# A helical minibinder against the cobalamin biosynthesis protein CbiX

A histidine flanked by two glycines marked one end of the site on CbiX, a protein from unclassified Betaproteobacteria. From there the surface ran across neighbouring loops to a helix bearing a phenylalanine. The binder, 63 residues long, lay along it as two helices joined by a loop.

Target sequence: MKRGLIVLGHGSRDPLWADTLKALRERLHIALPGTEVEPAYLEFLKPTLAQCADALWQRGCRDIAVLPVFVAEGVHLRQKLPQLVERARSGREGLAMQLLPAMGDLPEVQEGVVRFVQGRLAR

Starting binder sequence: DEELEEEIEFYKEQLELAMSLLDFVMSDPNSDPEQKRELIFIIGVMMQQTILVIIYLEEERNQ

The predicted pose of the binder on its target:
Amino acid sequence: MKRGLIVLGHGSRDPLWADTLKALRERLHIALPGTEVEPAYLEFLKPTLAQCADALWQRGCRDIAVLPVFVAEGVHLRQKLPQLVERARSGREGLAMQLLPAMGDLPEVQEGVVRFVQGRLAR
Amino acid sequence: DEELEEEIEFYKEQLELAMSLLDFVMSDPNSDPEQKRELIFIIGVMMQQTILVIIYLEEERNQ
């Protein structure tokens, strides 16, 4: 089964703000051979989360992880994102979806920062 | 409304912490250049998307 990864950002009315997810998507695509990596947006830009999940499902992905690209999640996003993921999964036979913590809340990201600071101060 | 204001303040506080970390990483002349670039990229991407959330919520507040 193919694995999918959705990098989820907010979106903007200003198209100049879209380039950062493209760069992140490209780096992940290179680092994760065999994983289909695509961006999705909460507002203003396409694809939406559901549209992105549908496209990946049609390409044969049956396990899709969703990575919210934020420093943290406020109350609204913490309530909204699980509902959006379930709606994106619903009606697509055999599809499993997993909502990851926001990128800034990932223990691995936080540990990387700690190790960086520890290394600097140990010199 | 109070919940909207609290959420805007939450994101602004998180963004301020991320900016402080970015300044710390950028100001270190002795760190491994590859590791430094990776952290700057990661922090920057998260900050950009969080800024877009703040802008959206402020527009909602001003309705």
């Amino acid at each position: 089964m193919k694995r999918g990864l959705i990098v989820l950002g907010h979106g903007s009315r200003d198209p100049l703000w879209a380039d950062t997810l493209k760069a992140l998507r490209e780096r992940l695509h290179i680092a994760l051979p065999g994983t289909e990596v695509e961006p999705a947006y909460l507002e203003f830009l396409k694809p939406t989360l559901a549209q992105c999940a549908d496209a990946l499902w049609q390409r044969g992905c049956r396990d899709i992880a969703v990575l919210p690209v934020f420093v943290a999640e406020g109350v609204h996003l913490r309530q909204k994102l699980p509902q959006l993921v379930e709606r994106a999964r619903s009606g697509r036979e055999g599809l499993a979806m997993q909502l990851l913590p926001a990128m800034g809340d990932l223990p691995e990201v936080q540990e990387g920062v700690v190790r960086f600071v520890q290394g600097r101060l140990a010199r | 409304d109070e919940e909207l204001e609290e959420e805007i303040e939450f994101y602004k506080e998180q963004l301020e912490l991320a900016m402080s970390l970015l300044d710390f990483v950028m100001s270190d002349p002795n760190s491994d250049p590859e590791q430094k670039r990776e952290l700057i990229f990661i922090i920057g991407v998260m900050m950009q998307q969080t800024i877009l959330v703040i802008i959206y919520l402020e527009e909602e507040r001003n309705q």

Every structure here was predicted, and every binding outcome was inferred from those predictions, with nothing measured. Each variant was made from, and compared with, the best design up to that point, called the parent sequence.

## Where the binder helices met the target loops

The first variant combined Tyr11Ala and Gln35Asp. In binder helix 1, Tyr11 had rested on target Glu73 and Gly74, hydrogen bonding to the Gly74 backbone, while Gln35 in helix 2 had touched target Phe116. Predicted binding was greatly diminished, and the parent sequence was kept. The variant could not be placed reliably on the target. Losing the tyrosine's ring and hydrogen bond, or setting a carboxylate beside an aromatic ring, may have been responsible.

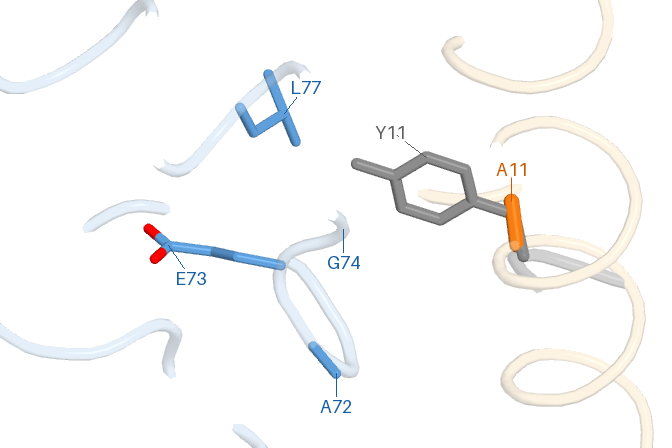
Tyr11Ala is shown with the old side chain in gray, the new one in orange, and target Ala72, Glu73, Gly74 and Leu77 in blue. The close-ups each come from a single predicted structure, whose polar contacts are dashed; the text counts only contacts that most of the models share.

Val45Ala and Leu52Asp altered helix 2, where Val45 had touched target Val69 and Leu52 had covered target His10, Gly11, Ser12 and Trp17. This variant's modelled binding fell far short of the parent sequence's, and it was dropped. No dependable arrangement of the complex emerged. Partly burying a charge at position 52 could have been costly, as could shrinking the nonpolar contact at 45.

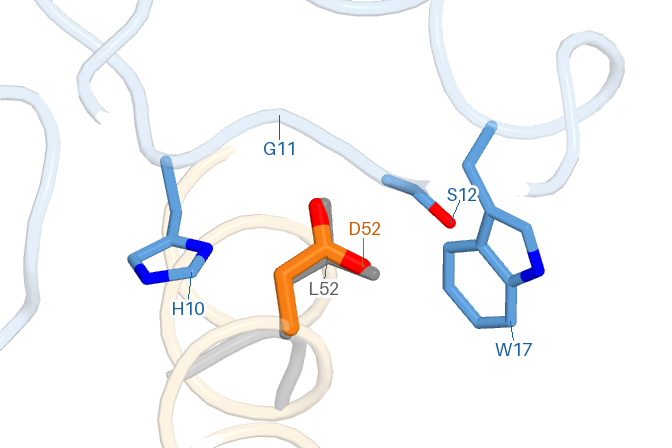
Leu52Asp is laid onto the parent sequence's pose, beside target His10, Gly11, Ser12 and Trp17.

Glu7Asp and Asp28Ser came next. Binder Glu7 had contacted target His76 and bonded to its backbone, and Asp28, in the binder loop, had formed a salt bridge with target Arg120. In our computational screen, the pair was predicted to strengthen binding, and both mutations were carried forward. Asp7 lay against target Gly74 and Val75 and hydrogen bonded to the backbones of Val75 and His76, while Ser28 touched target Phe116. The shorter acid probably fitted that backbone better, although its effect was not isolated.

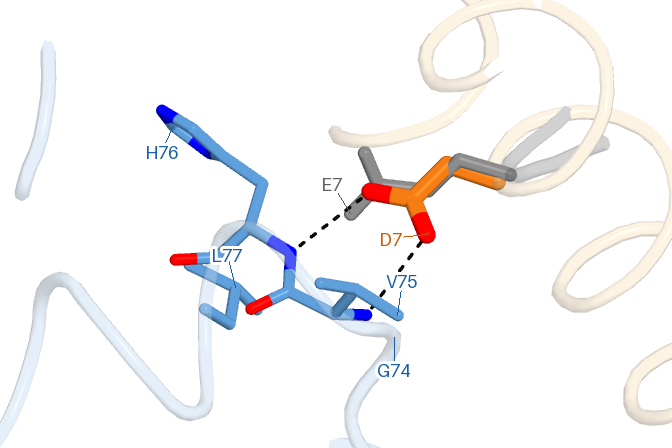
Glu7Asp is shown with target Gly74, Val75, His76 and Leu77.

Phe10Val and Leu21Asp both fell in helix 1. Binder Phe10 had lain across target Ala72, Glu73 and Gly74, and binder Leu21 against target Val113. If these mutations were made, the models indicated, binding would be severely compromised, so neither was kept. Neither new residue held a stable contact. Valine was probably too short to replace the ring, and aspartate poorly suited to a nonpolar neighbour.

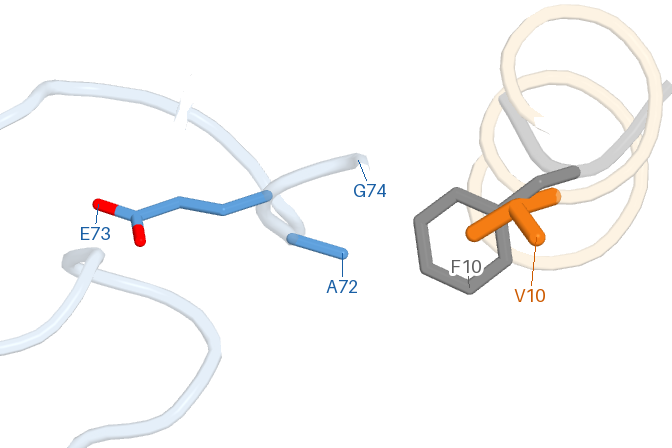
Phe10Val is shown with target Ala72, Glu73 and Gly74.

## The nonpolar middle and its flanks

Phe10His replaced the same ring over target residues 72 to 74, and Met46Leu changed a helix 2 residue nestled among target Phe70, Val71, Met103 and Gly104. With these mutations, the binder's predicted hold loosened sharply, and the parent sequence stood. The binder's position was too uncertain for contacts to be read. Histidine may have been too polar, or branched leucine unable to follow the path of flexible methionine.

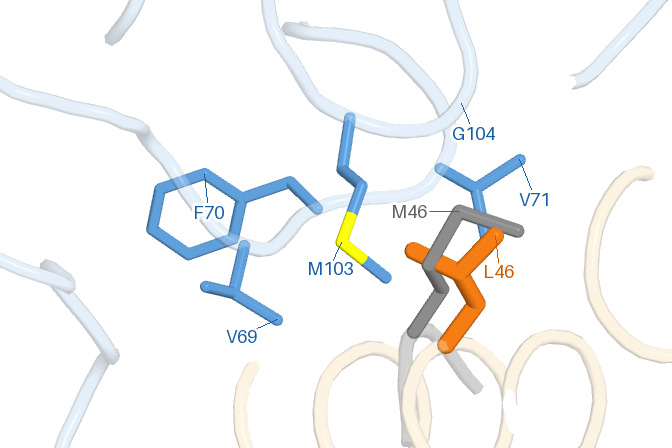
Met46Leu is shown among target Val69, Phe70, Val71, Met103 and Gly104.

Ser28Ile was paired with Phe41Gln. Binder Ser28 had touched target Phe116, and Phe41 in helix 2 had leaned on target Ala23, Leu24 and Arg27. The variant showed poorer computed binding and was set aside. Ile28 met target Arg120, while Gln41 only grazed Arg27. Target Thr20 lost its contacts with binder Val45 and Gln48 and bonded to Gln49 instead. Removing the aromatic cover from this target helix seemed the likelier cause.

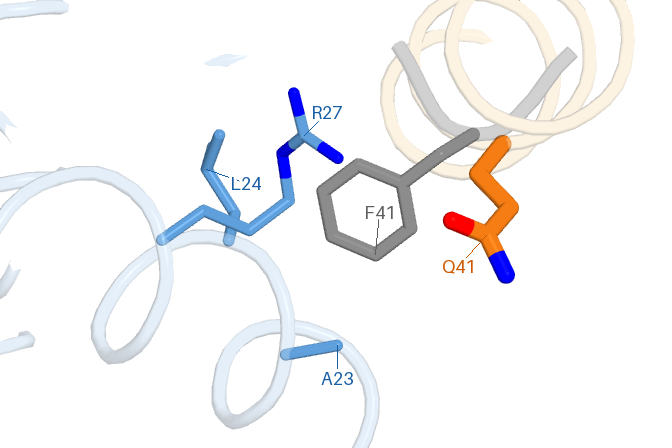
Phe41Gln is shown with target Ala23, Leu24 and Arg27.

## Along helix 2 and the connecting loop

Here Leu21Val and Tyr56Phe were examined. Binder Leu21 had touched target Val113, and Tyr56, late in helix 2, had contacted target His10, Glu43 and Phe44, hydrogen bonding to Glu43. Predicted binding was enhanced, and the variant became the parent sequence. Both new residues kept the same neighbours, though the Glu43 bond disappeared, as did binder Val45's contact with target Thr20. The hydroxyl was apparently dispensable, but the contacts did not explain the gain.

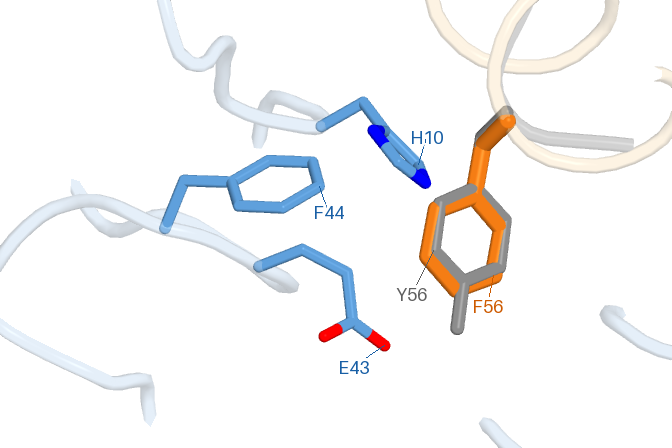
Tyr56Phe is shown with target His10, Glu43 and Phe44.

Gln35Leu and Arg37Glu lay early in helix 2, where Gln35 had touched target Phe116 and Arg37 had lacked a lasting partner. This variant outperformed the parent sequence in modelled binding, and both mutations were retained. Leu35 contacted target Arg115 and Phe116, and Glu37 formed a salt bridge with target Arg27. Binder Pro29 also reached target Arg120, and binder Ile51 reached target Trp17. Better nonpolar packing and the exchange of a like charge for an opposite one could each have helped.

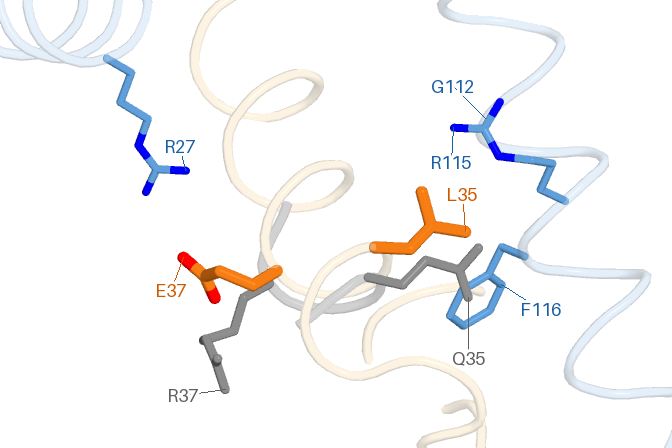
Gln35Leu and Arg37Glu are shown with target Arg27, Gly112, Arg115 and Phe116.

Met47Ser and Leu52Asn followed. Binder Met47 had only brushed target Val71, whereas Leu52 had covered target residues 10 to 12 and Trp17. The screen predicted about the same binding, and the parent sequence stayed. Ser47 remained marginal. Asn52 gave up target Ser12 and Trp17 but kept His10 and Gly11, hydrogen bonding to the Gly11 backbone. That bond may have offset the lost packing, perhaps aided by new contacts from binder Tyr11 to target Leu77 and binder Met46 to target Val69.

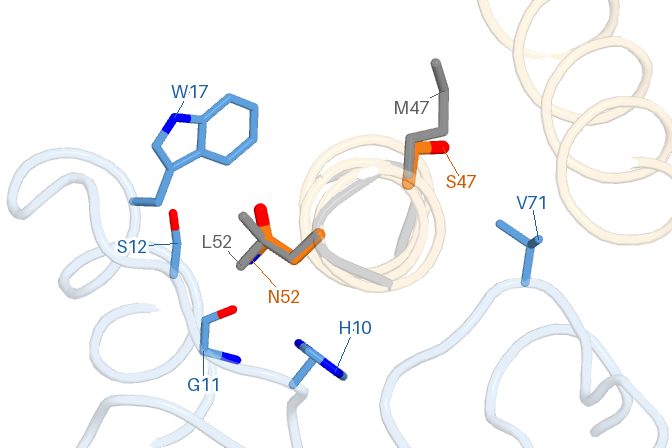
Leu52Asn and Met47Ser are shown with target His10, Gly11, Ser12, Trp17 and Val71.

Ser31Pro changed a binder loop residue that had skimmed target Gly119, and Glu60Ile a helix 2 residue with no regular target contact. Were these mutations made, binding would be expected to stay essentially untouched, and they were not adopted. Pro31 settled against Gly119, while Ile60 found no partner. Both positions seemed too peripheral for these changes to matter.

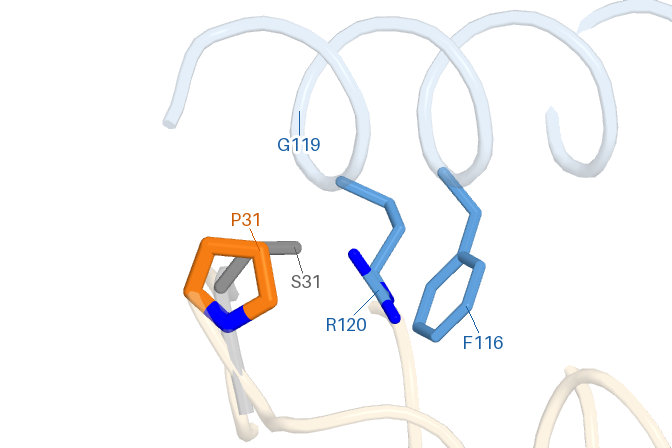
Ser31Pro is shown with target Phe116, Gly119 and Arg120.

## Around target Val69 and His10

Glu16Ser and Val45Leu were made together. Binder Glu16 in helix 1 had made no consistent contact, and Val45 had touched target Leu24 and Val69. With this pair, the computed hold was about unchanged, leaving the parent sequence in place. Ser16 stayed unengaged. Leu45 kept both neighbours and added target Leu21, which binder Gln49 also reached while losing target Gly9. The site apparently accepted a slightly larger aliphatic group without rewarding it.

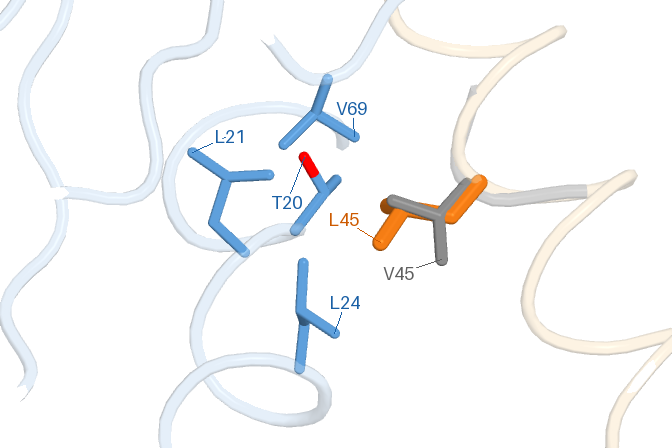
Val45Leu is shown with target Thr20, Leu21, Leu24 and Val69.

Gln14Lys altered a helix 1 residue resting on target Ala72, and Met47Ile one at the fringe of target Val71. The variant showed roughly unchanged predicted binding and was not taken forward. Both replacements kept the old contacts, although binder Pro29, Gln49 and Leu52 lost some packing. Lysine's methylene chain probably served against alanine much as glutamine's had.

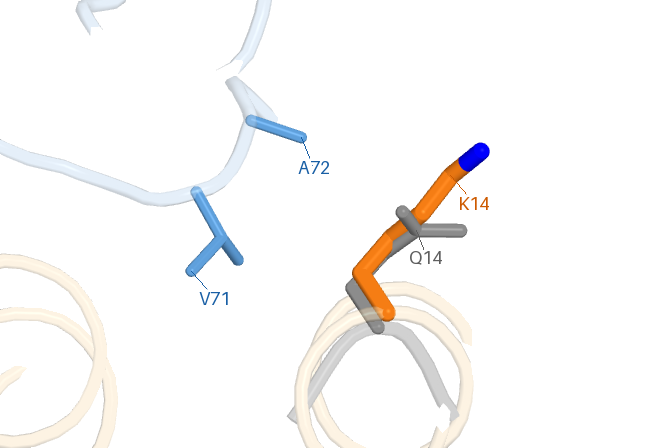
Gln14Lys is shown with target Val71 and Ala72.

Gln49Met and Leu52Lys sat a turn apart in helix 2. Gln49 had contacted target Gly9, Val69 and Phe70 and hydrogen bonded to the His10 backbone, and Leu52 had covered that histidine's loop and Trp17. When the pair was examined, predicted binding was greatly diminished, and it was discarded. Met49 gained target Leu21 but lost Phe70 and the backbone bond, while Lys52 kept only target Ser12 and Trp17. Binder Val45 and Thr50 also lost packing against target Val69 and Val71, respectively. The missing bond, the added charge, or both may have unsettled the helix.

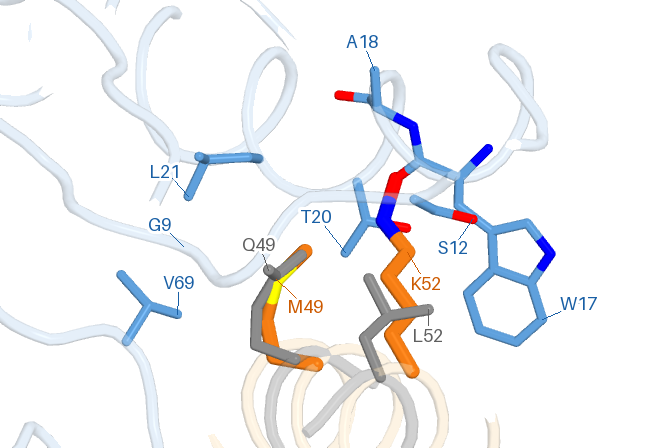
Gln49Met and Leu52Lys are shown with target residues including Gly9, Ser12, Trp17, Leu21 and Val69.

## The binder's aromatic contacts

Phe10Gln and Val25Leu changed helix 1, where Phe10 had spanned target residues 72 to 74 and Val25 had touched target Phe116. This variant's modelled binding underperformed the parent sequence's by a wide margin, and it was dropped. Leu25 still met Phe116, but Gln10 made only glancing contact with target Gly74, Val75 and Arg78. A new bond from binder Tyr11 to the target Glu73 backbone evidently did not compensate. As with valine and histidine, loss of the phenyl ring was a plausible cause.

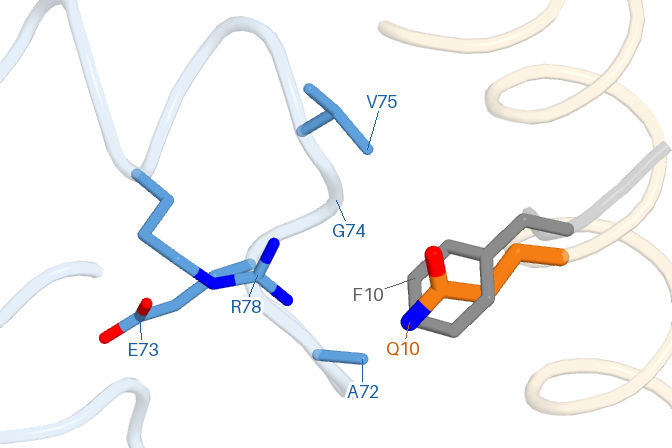
Phe10Gln is shown with target Ala72, Glu73, Gly74, Val75 and Arg78.

Tyr11Phe and Gln49Val replaced binder residues that had hydrogen bonded to the target backbone, at Gly74 and His10 respectively. With both mutations, the predicted hold loosened drastically, and the parent sequence was kept. The models gave no trustworthy placement of the binder. Neither new side chain could form those bonds, which suggested that at least one mattered, though valine's shorter reach may also have counted.

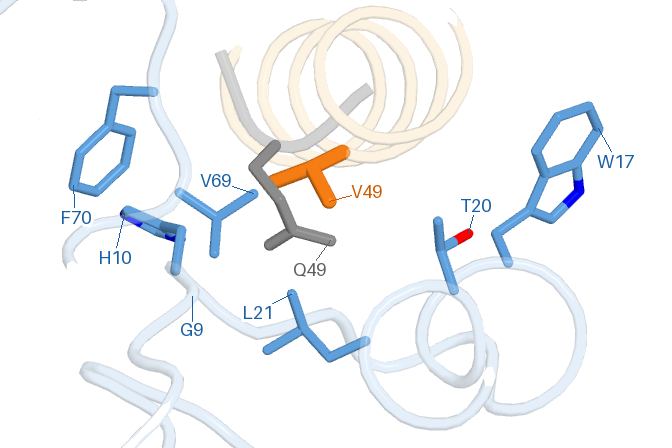
Gln49Val is shown with target residues including Gly9, His10, Val69 and Phe70.

Ala18Met and Phe41Trp enlarged two binder side chains. Ala18 in helix 1 had scarcely reached target Val71, and Phe41 had rested on target Ala23, Leu24 and Arg27. The variant showed far poorer computed binding and was not kept. Met18 contacted Val71, and Trp41 retained the old neighbours. However, target Arg27 switched its salt bridge from binder Glu37 to Glu38, and binder Val45 lost target Leu24 and Val69. Extra bulk at either position may have pushed helix 2 out of place.

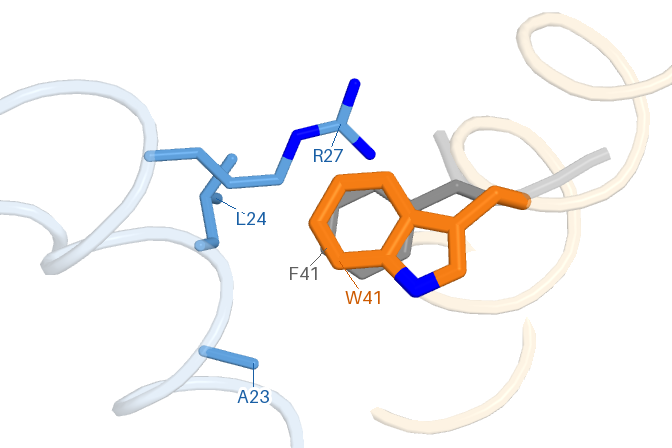
Phe41Trp is shown with target Ala23, Leu24 and Arg27.

## The whole interface

The best design carried Glu7Asp, Leu21Val, Asp28Ser, Gln35Leu, Arg37Glu and Tyr56Phe. It was predicted to bind far better than the starting binder, with a confidently modelled interface.

Final binder sequence: DEELEEDIEFYKEQLELAMSVLDFVMSSPNSDPELKEELIFIIGVMMQQTILVIIFLEEERNQ

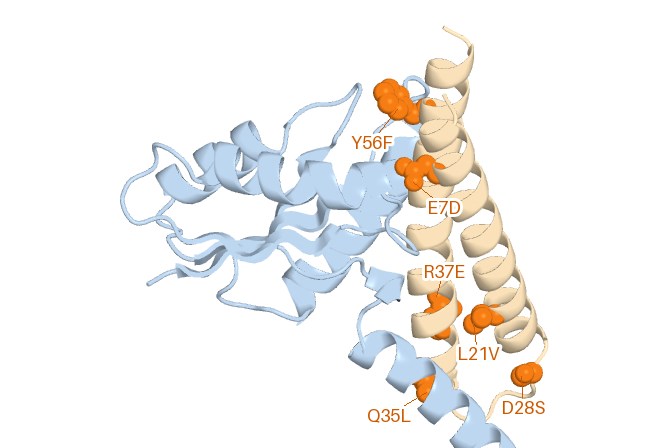
The final complex is shown with the target in pale blue, the binder in pale orange, and side chains that differ from the start as orange spheres.

Because mutations came in pairs, preferences at single positions remained inferences. Along target residues 72 to 76, the predictions favored a short acid at binder position 7, phenylalanine at 10 and tyrosine at 11, combining backbone hydrogen bonds with flat rings. Around target His10, they favored a hydrogen-bonding glutamine at binder position 49, an uncharged residue at 52 and an aromatic ring at 56, with no need for a hydroxyl.

In the middle, the models favored closely fitted nonpolar binder residues: Phe41, valine or leucine at 45, and Met46, with an acid at 37 facing target Arg27. The helix carrying target Val113 and Phe116 was best matched by binder Val21, Phe24, Val25, Leu35 and Leu39, with a small serine at 28. Binder positions 14, 16, 31, 47 and 60 tolerated the changes tried.

The predictions argued against placing charge at binder positions 21 or 52 or an acid at 35, replacing Phe10, stripping the ring from 41, adding bulk at 18 and 41 together, and giving up the bonds that Tyr11 and Gln49 made to the target backbone.